# Side-chain swaps in an antibody Fv against a DUF503 domain-containing protein

The site on this DUF503 domain-containing protein from Desulfuromonadales mixes acidic side chains, arginines and hydrophobic patches across a sheet and an adjoining helix. A binder must cover the nonpolar surface without leaving buried charges unpaired. All structures and effects described here were computed, and none was measured.

Target: MVVGVLRLDIRLYDTQSLKQKRSQVNKITARLRSRYPVSVAEVGCQDLLQRAVIGLSMTAGSESQLESVFHKVESEIESCGFAELLDTDVEFLHYGEDFS

Starting Fv: VH: QVQLVESGGGVVQPGRSLRLSCAASGFTFKLYNMHWVRQAPGKGLEWVALILALAGKQYYADSVKGRFTISRDNSKNTVYLQVNTLRAEDTALYYCARSRFHIGGLPSSVFDYWGQGTLVTVSS VL: QSVLTQPPSVSAAPGQMVTISCSGSSSNIGLGDVSWYQHLPGTAPKLLIYDANKRPSGIPDRFSGSKSGTSVTLGITGLQTGDEADYYCGTKDFDKASIVFGGGTKLTVL

Folding the sequences together gives this model.
């Protein structure tokens, strides 16, 4: 069993209030939740208008499955039109596969 | 142990091209964001380019946009910098560095390991 | 001109303390935390401080960092001759989606 953790540092354009920012972040997280088997939330920069950190996790049988999904998640951010991906961080955590 | 080994530097004429390579070992290369940072003679450090781990989004300093291309081959644990249309001001020692994105008080990129560098000299 | 401003040089005797300042803006230090790097010419740069005030494993506690608004400070106590190096602050610039460094500070131990 492998757990993948992805953190996304995102610039948001043209946000004029924290309410508007949270609406835009919710559009991103809802889209990711609807398309991919991920747990996702805003995890940083909550009080900043034009910046968000989104964290997500996924469980899979292999790193290759996680990489395929995370690549698509990053591409969704790049294609959304109101946000830009600034940075990422990826971890893979292995559990229970090497009982020796 | 973590190693980053740059190569491909040399003496070239203005307007020519070089391809720099950075061979990585001792860590899971595909999970790390990779950077090039340069130091001109008698000058400080200047960030040049970044390539993200998975999707491979590329970022460039304004001074090199349109002339330099960063790429990676995760199967060879190698990051590349194609340096085109070289100018005298591109003369520098070119370092390869790895980074992780950190969330402390505010998020930051951290260069926790650097190579020894490869020298590019642009000379007529 | 560097985006981040550092003094070009500092000096002190062995056993003394120095501080090195790094001043930026709301688009870099104001939005992101700072790393400090030690660089001996002819060697690889070395991470000293990350997240403005944290030391990686193997960095002695006589190296310290602090942040106030858009400025950061590196502190070095108990100066040793082996501390002679160039010191750089670095952070992300969120308007340019780039990394920026200070111009560097040369530390001389007299």

H: and L: mark the binder's heavy and light chains, and unprefixed residues belong to the target. Numbering is sequential along each chain. Each mutant was built on and compared with the incumbent, the best design up to that point.

## Mutant 1

Together, H:Asn33Thr, H:Leu52Pro and L:Phe94Leu were likely very detrimental to binding. H:Asn33 had hydrogen-bonded to Asp87 and the Thr88 backbone, H:Leu52 had rested on Leu85 and Asp87, and L:Phe94 on Arg51 and Leu86. The mutant could not be placed reliably on the target, so its contacts were unknown. The starting design remained the incumbent.

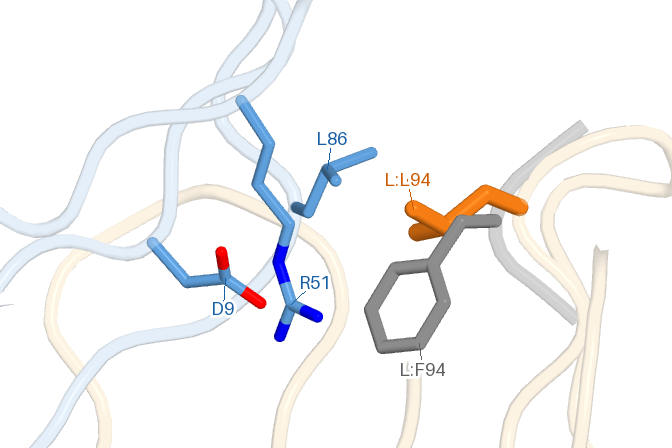
L:Phe94Leu, overlaid on the earlier pose near Asp9, Arg51 and Leu86, with the old side chain gray, the new one orange and target residues blue. Each close-up shows one of several predicted models, with close polar atoms joined by dashes; the text goes by what most predictions agree on, which may be fewer bonds.

## Mutant 2

Introduced into the incumbent, H:Leu106Glu produced a predicted gain in binding. Neither side chain touched the target consistently from this CDR-H3 position, so direct contacts did not explain the gain. The swap was carried forward.

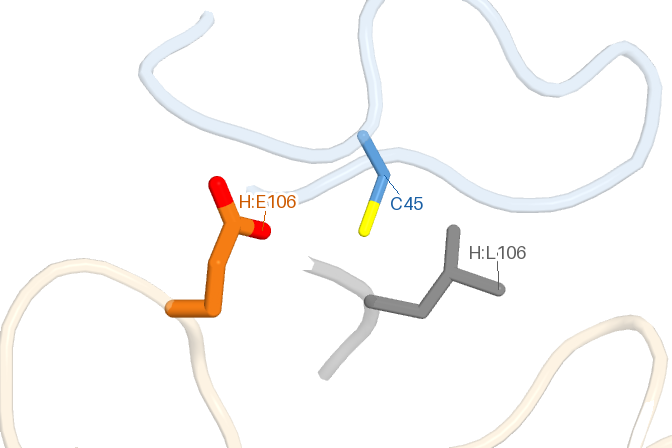
H:Leu106Glu near Cys45, with the old binder overlaid on the new pose.

## Mutant 3

H:Ser99Lys made the Fv a better predicted binder. The CDR-H3 serine had no lasting contact, whereas lysine formed salt bridges with Asp87 and Asp89 and hydrogen-bonded to the Thr88 backbone. Its length and positive charge apparently suited this acidic strand. This mutant became the incumbent.

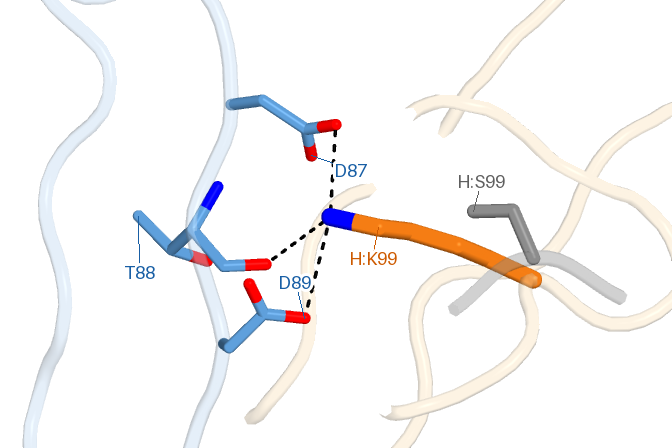
H:Ser99Lys beside Asp87, Thr88 and Asp89.

## Mutant 4

The combination of H:Lys30Met, H:Tyr59Pro and H:Ser109Met was likely to weaken binding greatly. H:Met30 lay against Glu67 without the lysine's salt bridges to Glu63 and Glu67. H:Pro59 lost the tyrosine's hold on the Leu85 backbone and Leu86, and H:Met109 replaced a hydrogen bond to Asp87 with packing. Each swap removed polar contacts, but their shares of the loss were unresolved. None was kept.

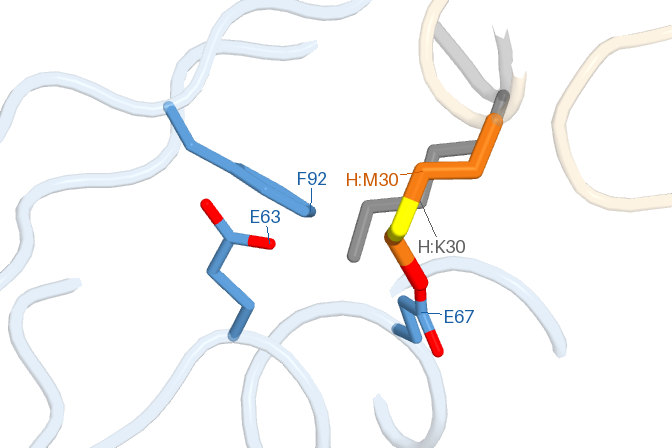
H:Lys30Met near Glu63, Glu67 and Phe92.

## Mutant 5

Introducing H:Arg100Ile, H:Pro107Arg and H:Ser109Tyr into CDR-H3 produced a predicted loss in binding. H:Arg100 had only grazed Asp89, and isoleucine made no stable contact. H:Arg107 touched Cys45 and Val53 but lost the proline's contacts with Arg7, Asp9 and Arg51. H:Tyr109 hydrogen-bonded to Asp9 instead of Asp87. Neighboring backbone hydrogen bonds to Arg7 also disappeared, suggesting a displaced loop. The incumbent stood.

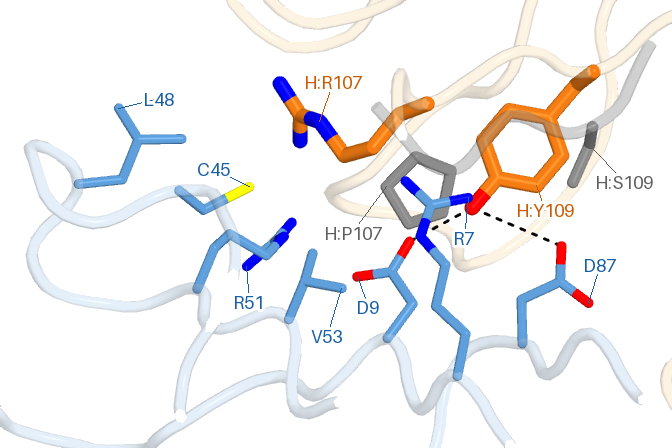
H:Pro107Arg and H:Ser109Tyr among Arg7, Asp9, Cys45, Arg51, Val53 and Asp87.

## Mutant 6

With H:Lys57Arg, H:Lys99Asn and L:Leu31Asn, the Fv became a much poorer predicted binder. H:Arg57 kept the salt bridge to Glu84 but not to Glu78. Neutral H:Asn99 gave up the pairing with Asp87 and Asp89, and L:Asn31 no longer packed against Leu48. Reduced charge pairing plausibly contributed, and the set was discarded.

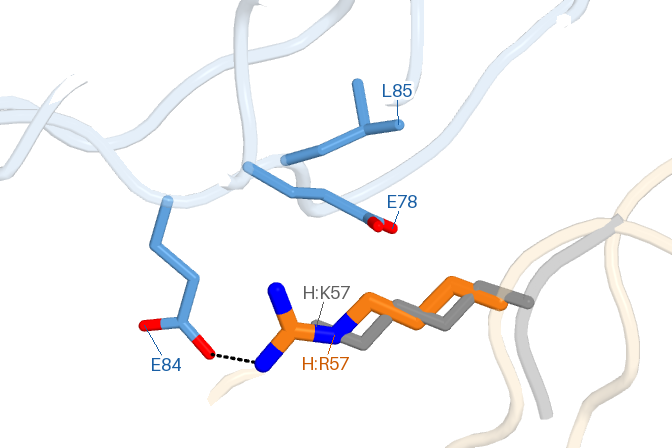
H:Lys57Arg near Glu78, Glu84 and Leu85.

## Mutant 7

H:Leu52Asp, H:Leu54Arg and L:Leu31Phe were jointly predicted to be highly detrimental. H:Asp52 lost the leucine's contact with Asp87, possibly through like-charge repulsion. H:Arg54 exchanged packing on Phe70 for salt bridges with Glu67 and Glu74, while L:Phe31 added packing on Gln50 and Arg51. Elsewhere, the salt bridges from H:Lys30 to Glu67 and from H:Lys57 to Glu84 broke. The incumbent was retained.

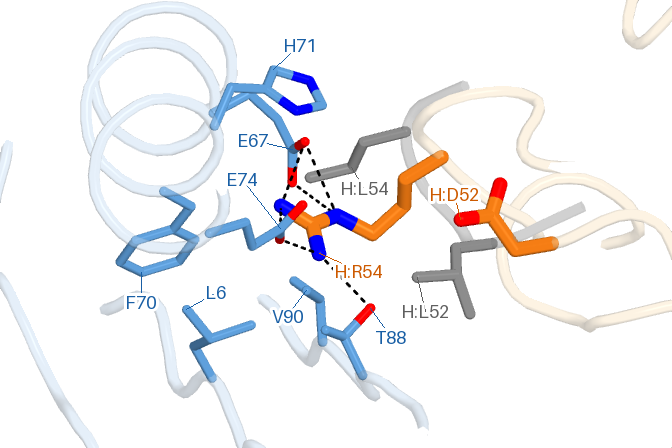
H:Leu54Arg and H:Leu52Asp near Glu67, Phe70, Glu74, Thr88 and Val90.

## Mutant 8

L:Leu31Ile produced no net change in predicted binding. This similarly sized hydrophobic residue preserved the CDR-L1 packing on Leu48 and the backbone hydrogen bond to Arg51. An added contact with Gln50 brought no evident benefit, and leucine stayed.

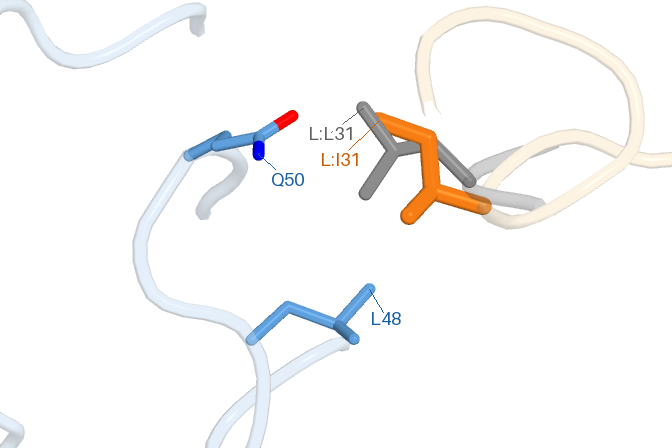
L:Leu31Ile beside Leu48 and Gln50.

## Mutant 9

H:His102Ser made the Fv a roughly equivalent predicted binder. Serine kept the backbone hydrogen bond to Arg7 and added hydrogen bonds to Arg7 and Asp89. H:Pro107 meanwhile lost its backbone bond to Arg51, perhaps offsetting these. The swap was not adopted.

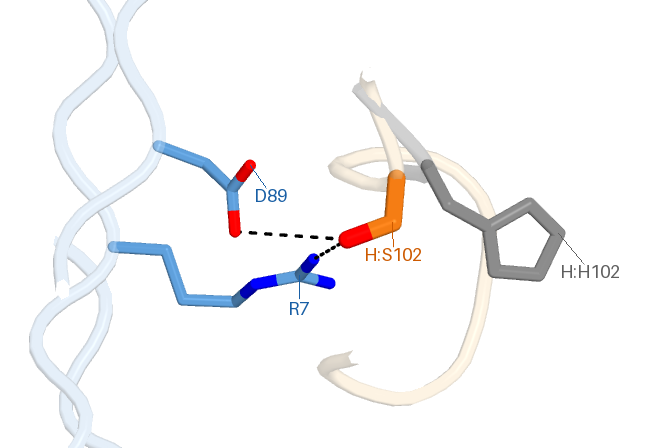
H:His102Ser beside Arg7 and Asp89.

## Mutant 10

H:Leu52Val was likely very detrimental to binding. In CDR-H2, valine touched Thr88 instead of Asp87, and H:Ser109 lost its hydrogen bond to Asp87. The shorter, β-branched side chain probably filled the space over this strand poorly. The incumbent was unchanged.

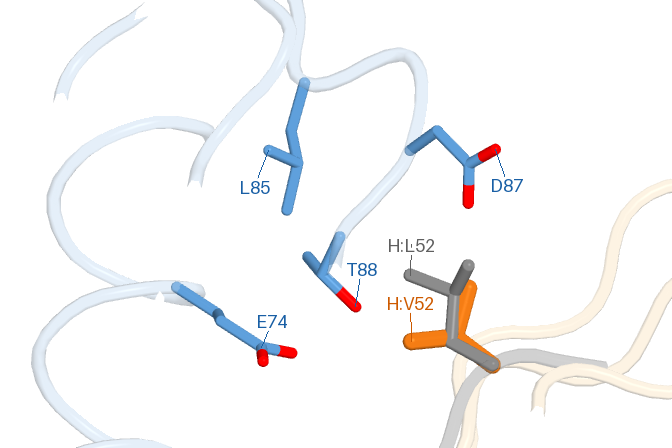
H:Leu52Val near Glu74, Leu85, Asp87 and Thr88.

## Mutant 11

Introduced alone, H:Lys99Asn produced a predicted loss in binding. Asparagine only brushed Asp87, forfeiting the salt bridges to Asp87 and Asp89 and the bond to the Thr88 backbone. Like the original serine, it was polar but short and uncharged, which suggested that reach and charge mattered here. Lysine was kept.

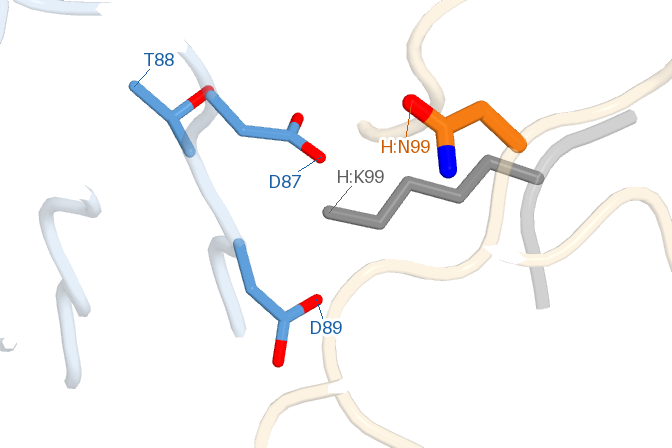
H:Lys99Asn beside Asp87, Thr88 and Asp89.

## Mutant 12

H:Asn33Gln, H:Pro107Leu and H:Ser109Ile together made the Fv a poorer predicted binder. The longer H:Gln33 still bonded to Asp87 but missed the Thr88 backbone. H:Leu107 retained only the proline's contact with Val53, and H:Ile109 lacked the hydroxyl that had bound Asp87. The hydrogen-bond network on this strand appeared weakened, and the swaps were dropped.

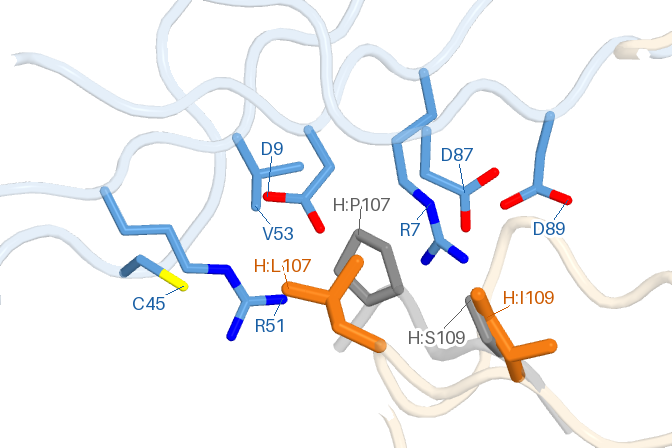
H:Pro107Leu and H:Ser109Ile among Arg7, Asp9, Arg51, Val53 and Asp87.

## Mutant 13

H:Leu54Phe was likely detrimental to binding. The CDR-H2 ring kept the leucine's contacts with Glu67, Phe70 and Val90 and extended to His71, Glu74 and Phe92. This broader packing did not account for the loss. H:Ile103 gave up its backbone bond to Arg7, hinting that the extra bulk shifted the Fv. Leucine remained.

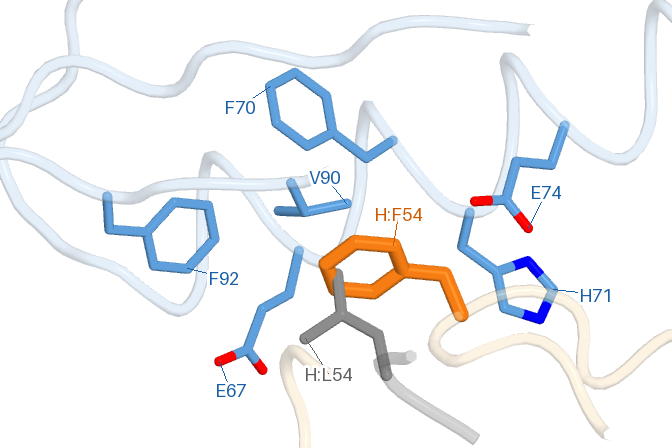
H:Leu54Phe among Glu67, Phe70, His71, Glu74, Val90 and Phe92.

## Mutant 14

Introducing H:Leu52Phe, H:Phe101Leu and L:Gly32Tyr produced a predicted gain in binding. H:Phe52 spread from Asp87 across Leu85, Leu86 and Thr88. H:Leu101 kept contact with Glu91 but left Asp89 and Val90. Where glycine had scarcely reached Arg51, L:Tyr32 packed against it and formed a hydrogen bond. Better coverage by the new rings was a plausible cause, although no swap was tested alone. All three entered the incumbent.

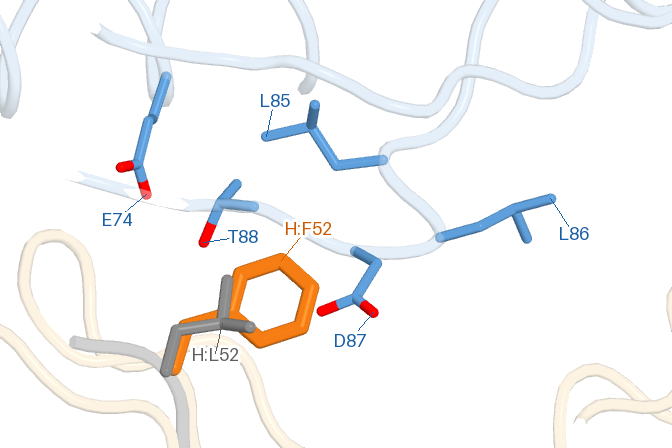
H:Leu52Phe near Glu74, Leu85, Leu86, Asp87 and Thr88.

## Mutant 15

With H:Ser108Gly, H:Ser109Trp and L:Phe94Leu, the Fv became a far poorer predicted binder. Both serines had touched the target only lightly. H:Gly108 had no persistent contact, and bulky H:Trp109 lay against Asp87. L:Leu94 still engaged Arg11 but lost the ring's packing on Gln50, Arg51 and Leu86. Crowding, loop flexibility or lost packing could each have contributed. The incumbent stood.

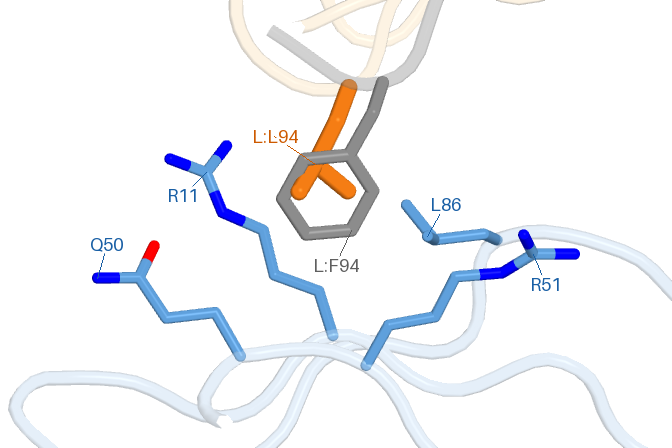
L:Phe94Leu near Arg11, Gln50, Arg51 and Leu86.

## Mutant 16

H:Lys30His was likely neutral for binding. In CDR-H1, a hydrogen bond to Glu67 replaced the salt bridges to Glu63 and Glu67. Those charge pairs, possibly solvent-exposed, therefore seemed dispensable. The incumbent kept its lysine.

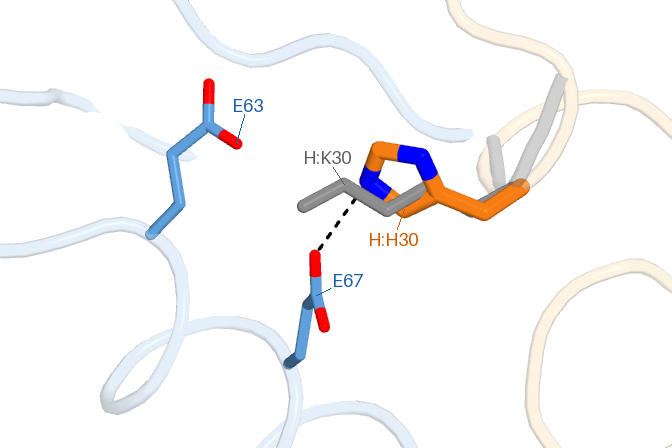
H:Lys30His near Glu63 and Glu67.

## The final design and what the target wants

Mutant 14 was the best overall, carrying H:Leu52Phe, H:Ser99Lys, H:Phe101Leu, H:Leu106Glu and L:Gly32Tyr. It was predicted to bind far better than the starting Fv, with a confidently modelled interface.

Final Fv: VH: QVQLVESGGGVVQPGRSLRLSCAASGFTFKLYNMHWVRQAPGKGLEWVALIFALAGKQYYADSVKGRFTISRDNSKNTVYLQVNTLRAEDTALYYCARKRLHIGGEPSSVFDYWGQGTLVTVSS VL: QSVLTQPPSVSAAPGQMVTISCSGSSSNIGLYDVSWYQHLPGTAPKLLIYDANKRPSGIPDRFSGSKSGTSVTLGITGLQTGDEADYYCGTKDFDKASIVFGGGTKLTVL

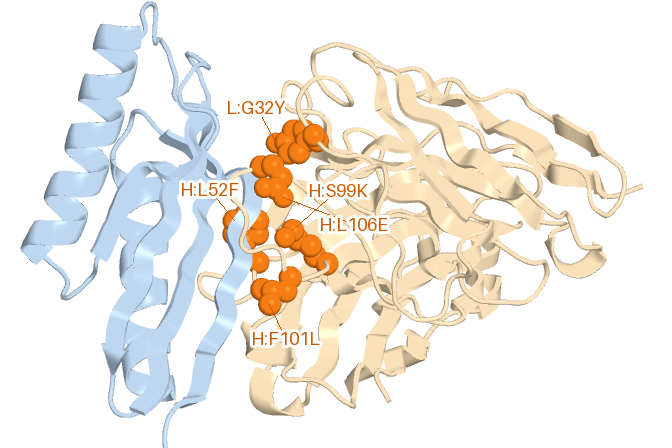
The final complex, with the target pale blue, the binder pale orange and side chains differing from the start shown as orange spheres.

The predictions favored close coverage of the strand from Glu84 to Glu91. The clearest preferences were a long cation at H:99 for Asp87 and Asp89, and a hydrophobic side chain at least as large as leucine at H:52. Leucine was preferred to phenylalanine at H:54, against Phe70 and Val90. Glutamate was favored over leucine at H:106, for unclear reasons, although its backbone bonded to Arg7 in the final model.

Other positions were supported only by contacts and combined swaps. H:Asn33 and H:Tyr59 supplied hydrogen bonds to the same strand, and H:Lys57 paired with Glu78 and Glu84. H:Pro107 and the aromatic L:Tyr32 and L:Phe94 packed around Arg51. H:30, H:102 and L:31 each tolerated a substitution.

The predictions argued against shortening H:52, neutralizing H:99 and adding a ring at H:54. Every mutant that enlarged H:Ser109, replaced H:Pro107 or shrank L:Phe94 also fared worse, though always alongside other swaps. Additional contacts alone did not ensure better predicted binding.